Side-chain replacements in a nanobody against a YwqK family antitoxin

The surface that this nanobody covers is a stretch of beta strands and adjoining loops on a YwqK family antitoxin from Actinomycetota. The strands display tyrosines, a methionine and a valine among charged side chains, while the loops contribute glycines, leucines and arginines.

Target sequence: MELIDLIPNSMSFRVITTIDVNDESEIPVGFTGRVKHHENGSVVYVAWYQDGQLHNPGKHHPAYRRFRPDGRLKYEMFYTHGLLHDPSDLVPAVRGYYADGTVHYEERYFGGRRNDAKDGTPAIRKWRLDGALRHELRYTQGRRVDAPDAKPRARTSSRPPASPTG

Starting nanobody (VHH) sequence: QLQLVESGGGLVQPGGSLRLSCEASGSGFRFGQTYWYRQAPGKQRELVAFITSQGITYYADSVKGRFTISRDNAKNTVYLQMNSLRPEDTAIYYCAKYHLDDPEWDEYWGKGTPVTVSS

Predicted starting complex, target first:
Amino acid sequence: MELIDLIPNSMSFRVITTIDVNDESEIPVGFTGRVKHHENGSVVYVAWYQDGQLHNPGKHHPAYRRFRPDGRLKYEMFYTHGLLHDPSDLVPAVRGYYADGTVHYEERYFGGRRNDAKDGTPAIRKWRLDGALRHELRYTQGRRVDAPDAKPRARTSSRPPASPTG
Amino acid sequence: QLQLVESGGGLVQPGGSLRLSCEASGSGFRFGQTYWYRQAPGKQRELVAFITSQGITYYADSVKGRFTISRDNAKNTVYLQMNSLRPEDTAIYYCAKYHLDDPEWDEYWGKGTPVTVSS
């Protein structure tokens, strides 16, 4: 139990229970803490639970990170009480990365439903490796929006910065 | 590849019940939420309900209290129990999943199962 992270919060520091599993069935019912899931001797994902549900351990710390075989981040996800949910207006609930750490895609969620950002950023954005926008999908409260954009919005042709850890 | 097959639709009287099934096969089932959508003729496809891999449920206001979504992981199947059906529930019902491990192919839809509620 060497890799216990202290979750910063306004009240107290707690020692976080970390378990290592080889199968999700090994996670105790109602578990609170961090799970390291192993395949073939390597950690393939790390997940954070509260009362048996995926839950961000901190506002800007995702509840789930999946790694490539070389240990680089493949994607990360933010959950609030078991539901995908954007942690803030500027940060998508899901971000995936290419092997070199550059952003591949973003997905925005509100309470488990895909939803465009308040500033008009599409719920789904995907880029090519060279940084060119590949496509966008728009959603309102889980419903795919097929019509053209209704209003001009702040748009960026460039993708977000690479993963902070990569 | 993930495949989704809906079943259980049909013709039913107002006030009746139907149970829809969404059977999933292939990779990716254990990582995603399963959604039920419906589309009535001439209308936009709308979200009806979803269930997460941890069993958390959501219902649209129009069906809350009448519809129940549930999951049987041993059968890789998600159910939508529809009670107290009304003519406004008439639609083609689709199940869907988003496959987070393959961002190139991120939406999987079944072919739909029609539900008609009429007297």
């Amino acid at each position: 139990m060497e890799l216990i992270d202290l979750i910063p919060n306004s009240m107290s520091f707690r020692v976080i229970t970390t378990i290592d599993v080889n199968d999700e069935s090994e996670i105790p019912v109602g578990f609170t803490g961090r799970v390291k899931h192993h395949e073939n001797g390597s950690v393939v994902y790390v997940a954070w639970y509260q009362d048996g549900q995926l839950h961000n351990p901190g506002k800007h710390h995702p509840a789930y990170r999946r790694f490539r075989p070389d240990g680089r981040l493949k994607y990360e996800m933010f959950y609030t009480h078991g539901l995908l949910h954007d942690p803030s207006d500027l940060v998508p609930a899901v971000r995936g990365y290419y092997a070199d750490g550059t952003v591949h895609y973003e997905e925005r969620y509100f309470g488990g439903r895909r939803n465009d950002a308040k500033d008009g950023t599409p719920a789904i954005r995907k880029w090519r490796l060279d940084g060119a926008l590949r496509h966008e999908l728009r959603y309102t409260q889980g419903r795919r929006v097929d019509a053209p954009d209704a209003k001009p919005r702040a748009r960026t042709s460039s993708r977000p910065p690479a993963s902070p850890t990569g | 590849q993930l495949q989704l097959v809906e079943s259980g639709g049909g013709l039913v009287q107002p006030g009746g019940s139907l149970r829809l099934s969404c059977e999933a096969s292939g990779s990716g089932f254990r990582f995603g939420q399963t959604y039920w959508y419906r589309q009535a003729p001439g209308k936009q496809r709308e979200l009806v309900a979803f269930i997460t891999s941890q069993g958390i449920t959501y219902y649209a206001d129009s069906v809350k209290g009448r519809f129940t979504i549930s999951r049987d992981n041993a059968k890789n199947t998600v159910y939508l129990q529809m009670n107290s059906l009304r003519p406004e529930d008439t639609a083609i019902y689709y199940c869907a999943k988003y496959h987070l491990d393959d961002p190139e192919w991120d939406e999987y839809w079944g072919k739909g199962t029609p539900v008609t509620v009429s007297s």

Nothing here is measured: the structures are computed, and every verdict on binding is a prediction drawn from the score of a modeled interface. Residues are numbered sequentially along each chain, without an antibody numbering scheme, and CDR1, CDR2 and CDR3 are the nanobody's three variable loops. A script makes each candidate from the running best. At first that is the starting design, which has no reliable placement on the target.

Candidate 1. E107W puts a bulky aromatic ring in place of an acidic side chain in the binder's CDR3. The old glutamate's partners are unknown, since the starting pose is uncertain. The candidate is inferior by the score, and the start remains the running best. The tryptophan cannot be placed reliably either, so the lost charge and the added bulk are both possible causes.

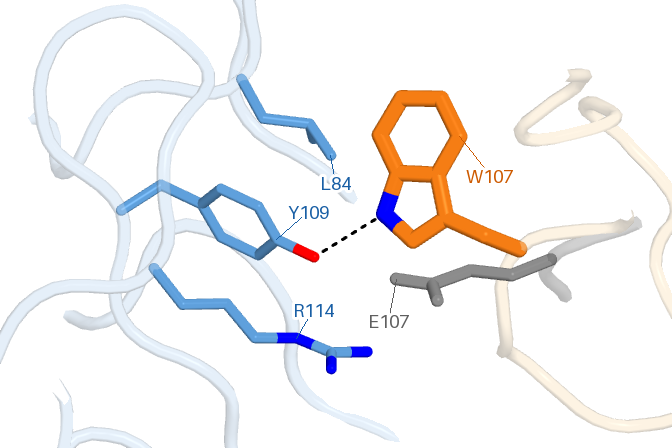
E107W near target L84, Y109 and R114, with the old binder laid onto the new pose, the old side chain in gray, the new one in orange and target residues in blue. Only one of the repeated predictions is pictured each time, with dashes for its possible hydrogen bonds; only those that persist from model to model count as bonds in the text.

Candidate 2. In CDR2, Q54S shortens a glutamine with no established contacts to a serine. By the score, this design is inferior and is set aside. Its pose stays uncertain. Serine can still form hydrogen bonds, but its shorter reach may be a handicap.

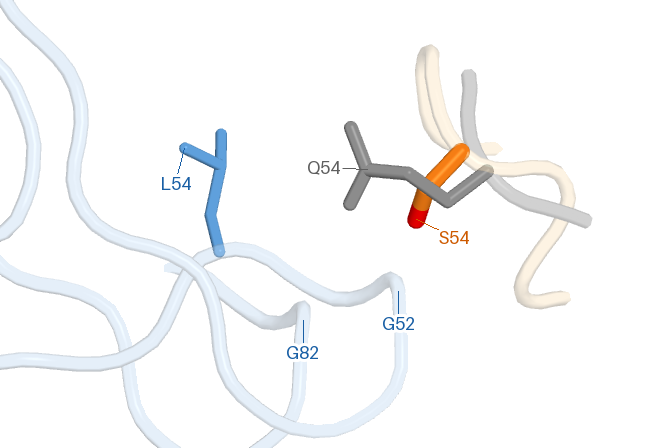
Q54S with target G52, L54 and G82.

Candidate 3. I56H exchanges a hydrophobic CDR2 isoleucine, whose neighbors on the target are undefined, for a more polar ring. The result is inferior by the score. No dependable pose emerges, so blaming the loss of nonpolar surface is only an inference from chemistry.

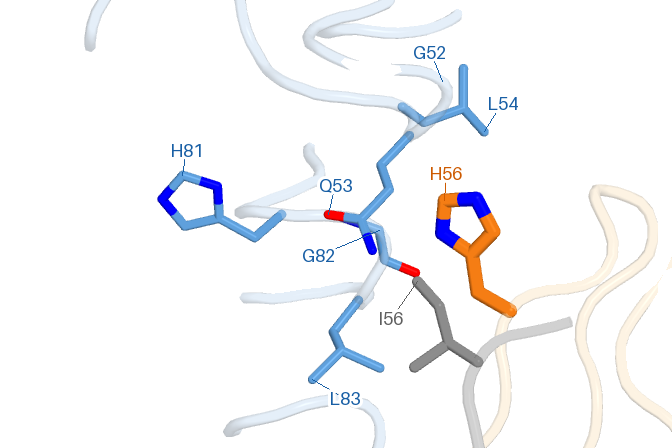
I56H among target residues including Q53, H81, G82 and L83.

Candidate 4. Y58N trades a CDR2 tyrosine, also without assignable contacts, for a small amide. The score marks it as inferior to the start. The placement remains unresolved, though asparagine plausibly offers too little surface for packing.

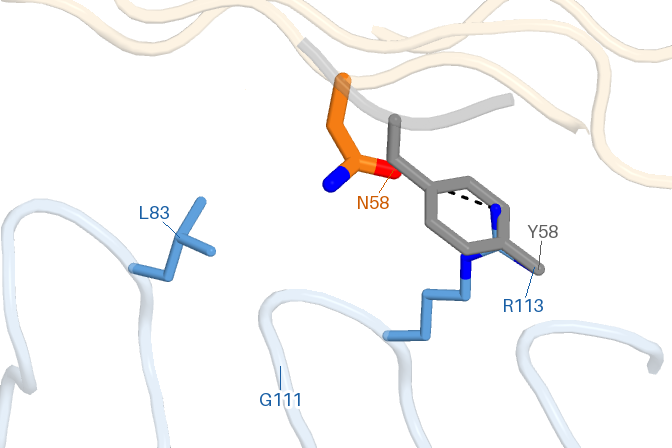
Y58N beside target L83, G111 and R113.

Candidate 5. Three replacements arrive together: Q33A in CDR1, Y58N in CDR2 and D106L in CDR3. They remove an amide, an aromatic ring and a negative charge, none with known partners. This combination is inferior by the score, and its pose is unreliable. Y58N is already unfavorable alone and may account for the decline, which leaves the other two replacements unjudged.

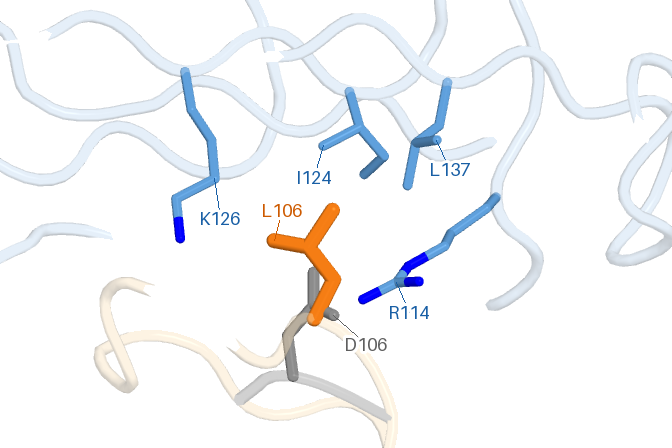
D106L with target R114, I124, K126 and L137.

Candidate 6. Q54M and I56Y in CDR2 join L100Y in CDR3, turning an amide into a nonpolar chain and two aliphatic residues into tyrosines. What the old residues touch is unknown. Against the running best, the design is inferior by the score. It gives no trustworthy contacts, and no single replacement can be held responsible.

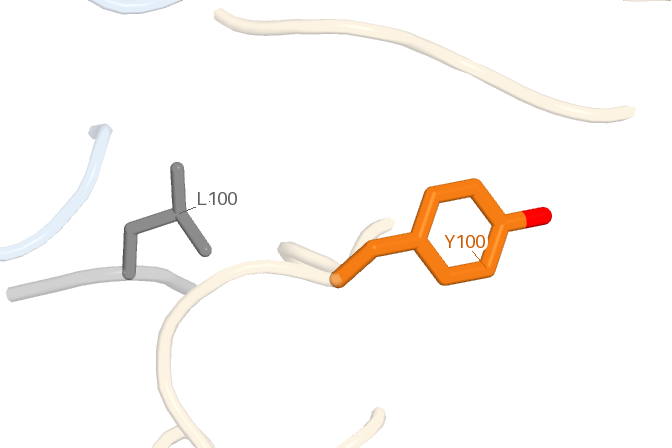
L100Y, with the old binder laid onto the new pose and no target residue close enough to draw.

Candidate 7. I56T keeps the branched shape of the CDR2 isoleucine, still unplaced on the target, while shrinking it and adding a hydroxyl. The threonine version is inferior by the score, and its pose is unsettled too. Together with the histidine result, this suggests that binder position 56 prefers a nonpolar side chain.

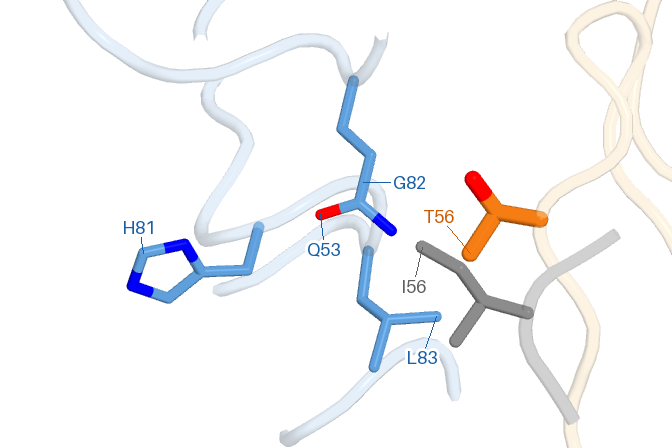
I56T near target Q53, H81, G82 and L83.

Candidate 8. Q33A and Y58N now accompany D101S, which removes a negative charge from CDR3. None of the original residues has a defined contact. By the score, the trio is inferior to the start. With the pose in doubt and Y58N present again, the effect of losing the aspartate cannot be separated out.

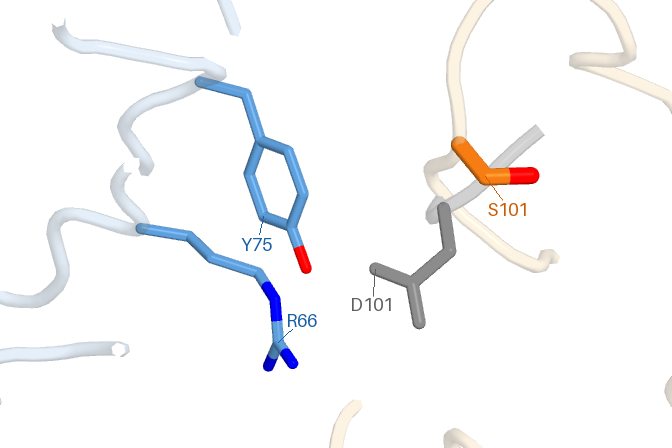
D101S with target R66 and Y75.

Candidate 9. F50Y adds a hydroxyl to a CDR2 phenylalanine whose contacts are undetermined. The candidate proves inferior by the score. There is no reliable pose to explain why, although a hydroxyl can be costly if it is buried without a hydrogen-bond partner.

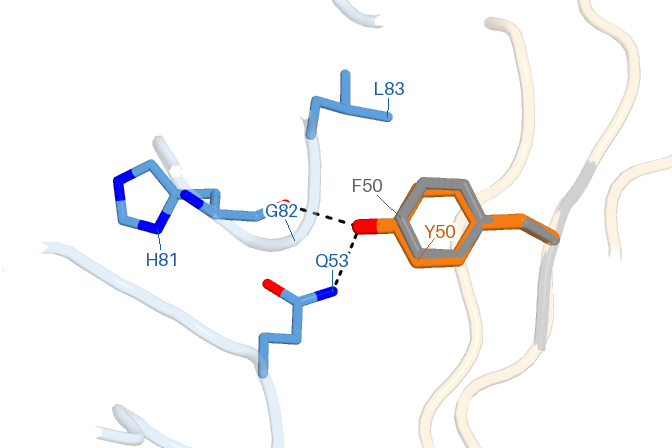
F50Y near target Q53, H81, G82 and L83, with the old binder laid onto the new pose.

Candidate 10. F50I and Y58L make two CDR2 aromatics aliphatic, while D101P puts a rigid proline into CDR3. The old side chains again lack known partners. The outcome is about level by the score, so the start stays the running best. Neither design has a settled pose, and a tie between them is weak evidence that these positions tolerate change.

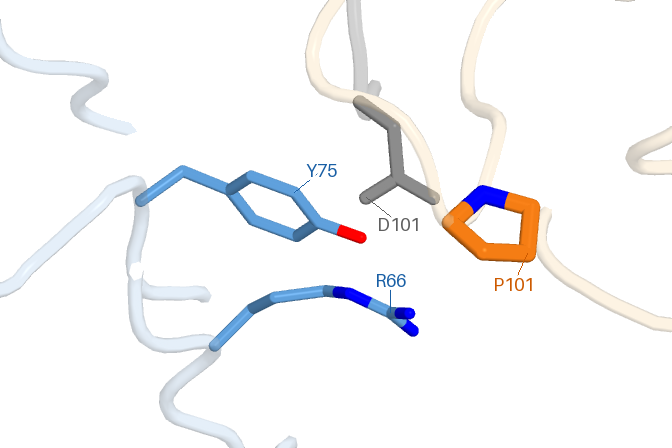
D101P near target R66 and Y75, with the old binder laid onto the new pose.

Candidate 11. E107D shortens the binder's CDR3 glutamate, which has no assignable partner, by one methylene group and keeps its charge. This design is far superior by the score and becomes the running best. The nanobody now has a well-defined modeled pose, in which its D107 forms a salt bridge with target R114. Glutamate carries the same charge, so geometry is the likely difference: the shorter chain may hold the carboxylate where the arginine can meet it. The tryptophan tried earlier could form no such bridge.

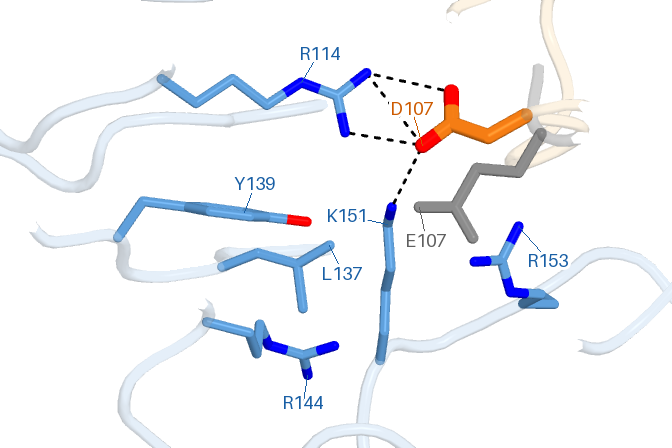
E107D with target residues including R114, L137, Y139 and R144.

Candidate 12. On the design carrying E107D, L100F replaces a CDR3 leucine that rests against target M77 and makes a backbone hydrogen bond to target Y105. By the score it is superior by a wide margin, and the replacement is carried forward. The phenylalanine keeps both interactions and also lies against target Y75, V94 and E107. Elsewhere, binder D101 gains a salt bridge with target R66, while binder W105 loses its contact with target L137. The broad ring probably covers this strand surface more fully than leucine does. Tyrosine at this position in candidate 6 came with two other replacements and without E107D, so that result does not argue against a ring.

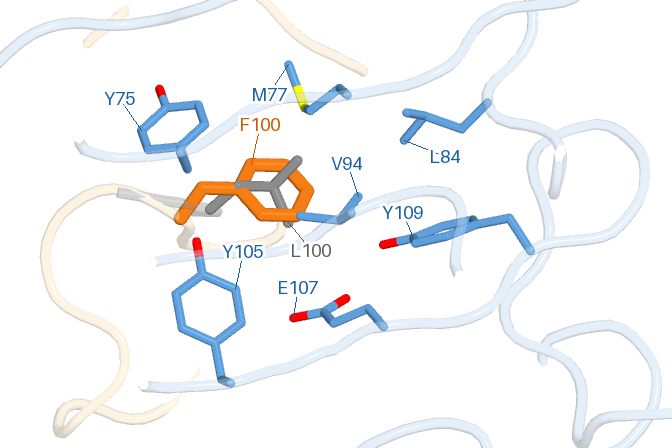
L100F among target residues including Y75, M77, V94, Y105 and E107.

Candidate 13. Q33G, F50H and Y98W alter all three binder loops. In the running best, Q33 only grazes target G82, L83, L84 and G112, F50 sits against target L83 and G112, and Y98 leans on target Y109 and R114. The candidate is far inferior by the score and is dropped. The nanobody adopts a different pose, with H50 hydrogen-bonded to the backbone of target L90, W98 against target H60, H61 and R65, and G33 lacking any lasting contact. A polar residue at position 50 or a more flexible CDR1 could undermine the earlier arrangement, but the three effects are entangled.

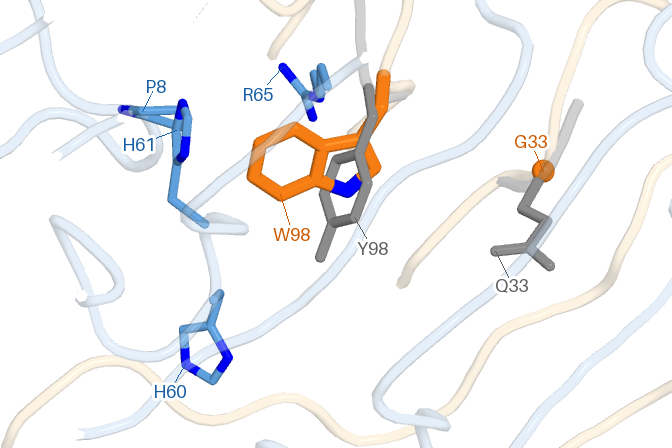
Y98W and Q33G with target P8, H60, H61 and R65, the old binder laid onto the new pose.

Candidate 14. F50Q alone substitutes a flexible amide for the binder ring that meets target L83 and G112. The score rates this design far inferior, and the running best is unchanged. The model can no longer place the nanobody reliably. Nonpolar packing at position 50 therefore seems to help anchor the pose. That reading fits the declines with tyrosine and with the histidine combination, and is compatible with the tie for the isoleucine combination.

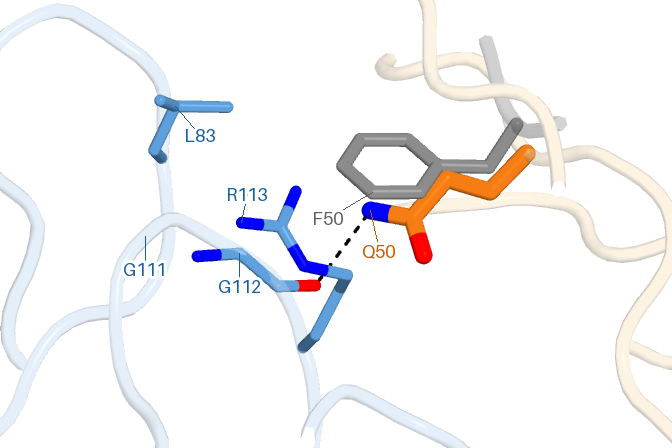
F50Q beside target L83, G111, G112 and R113.

Candidate 15. Q33N in CDR1 comes with Y98W and W105Y in CDR3. Beforehand, binder Q33 brushes target G82, L83, L84 and G112, binder Y98 contacts target Y109 and R114, and binder W105 has no persistent partner. The set is superior by the score, and all three replacements are kept. W98 lies against the same target residues as the tyrosine did, N33 just skims target G112, and binder Y105 has no consistent contact. The larger ring at position 98 may cover its partners better, but the contacts do not clearly explain the gain, and no replacement is isolated. Y98W also appears in candidate 13, so it does not invariably displace the pose.

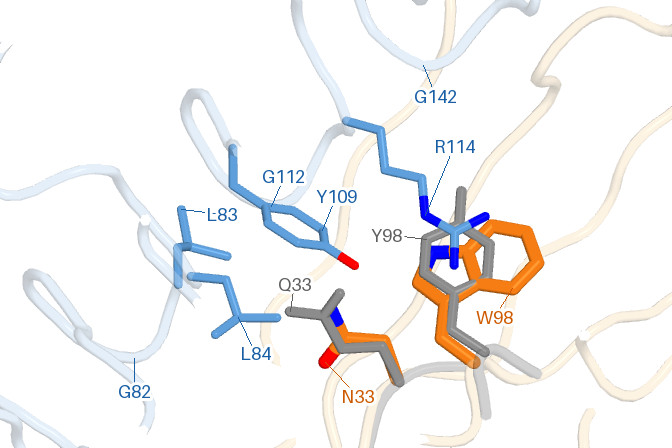
Y98W and Q33N with target residues including L83, Y109, G112 and R114.

The overall best is candidate 15, which carries Q33N, Y98W, L100F, W105Y and E107D. It is far superior to the start by the score, and its interface is predicted with confidence.

Final nanobody sequence: QLQLVESGGGLVQPGGSLRLSCEASGSGFRFGNTYWYRQAPGKQRELVAFITSQGITYYADSVKGRFTISRDNAKNTVYLQMNSLRPEDTAIYYCAKWHFDDPEYDDYWGKGTPVTVSS

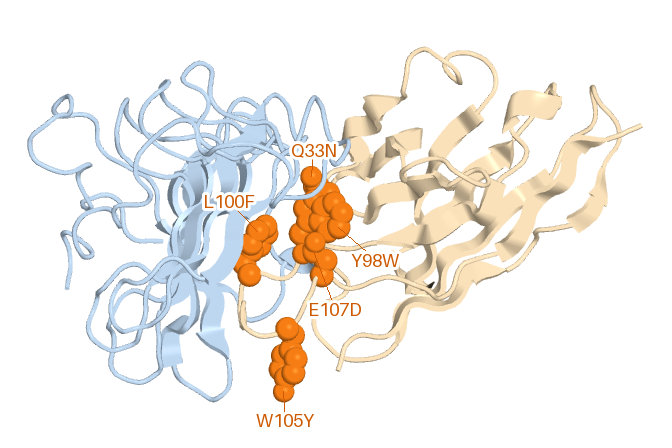
The whole final complex, with the target in pale blue, the binder in pale orange and the side chains that differ from the start as orange spheres.

Against this target, the predictions favor a CDR3 that combines aromatic packing with well-placed acids. The clearest evidence is for aspartate at binder position 107, paired with target R114, and phenylalanine at position 100, spread over target Y75, M77 and V94. In the final model, binder D101 also forms salt bridges with target R66 and K74, and binder W98 covers target Y109 and R114. Binder P103 and E104, which are never varied, both meet target H104.

In CDR2, the predictions favor nonpolar and aromatic side chains against the target's loops: binder F50 on target L83 and G112, I56 on target Q53, G82 and L83, and Y58 along target R113. Binder Q54, Y35 and Y37 hydrogen-bond to the backbones of target G52, G112 and G142, respectively. Binder F31 adds packing against target Y64 and M77, as does binder L47 against target R113, although positions 31, 35, 37 and 47 are untested.

The predictions most clearly disfavor a polar residue at binder position 50 and a longer or bulkier residue than aspartate at 107. With less certainty, because those comparisons lack reliable poses, they also disfavor added polarity at 56 and small polar side chains at 54 and 58.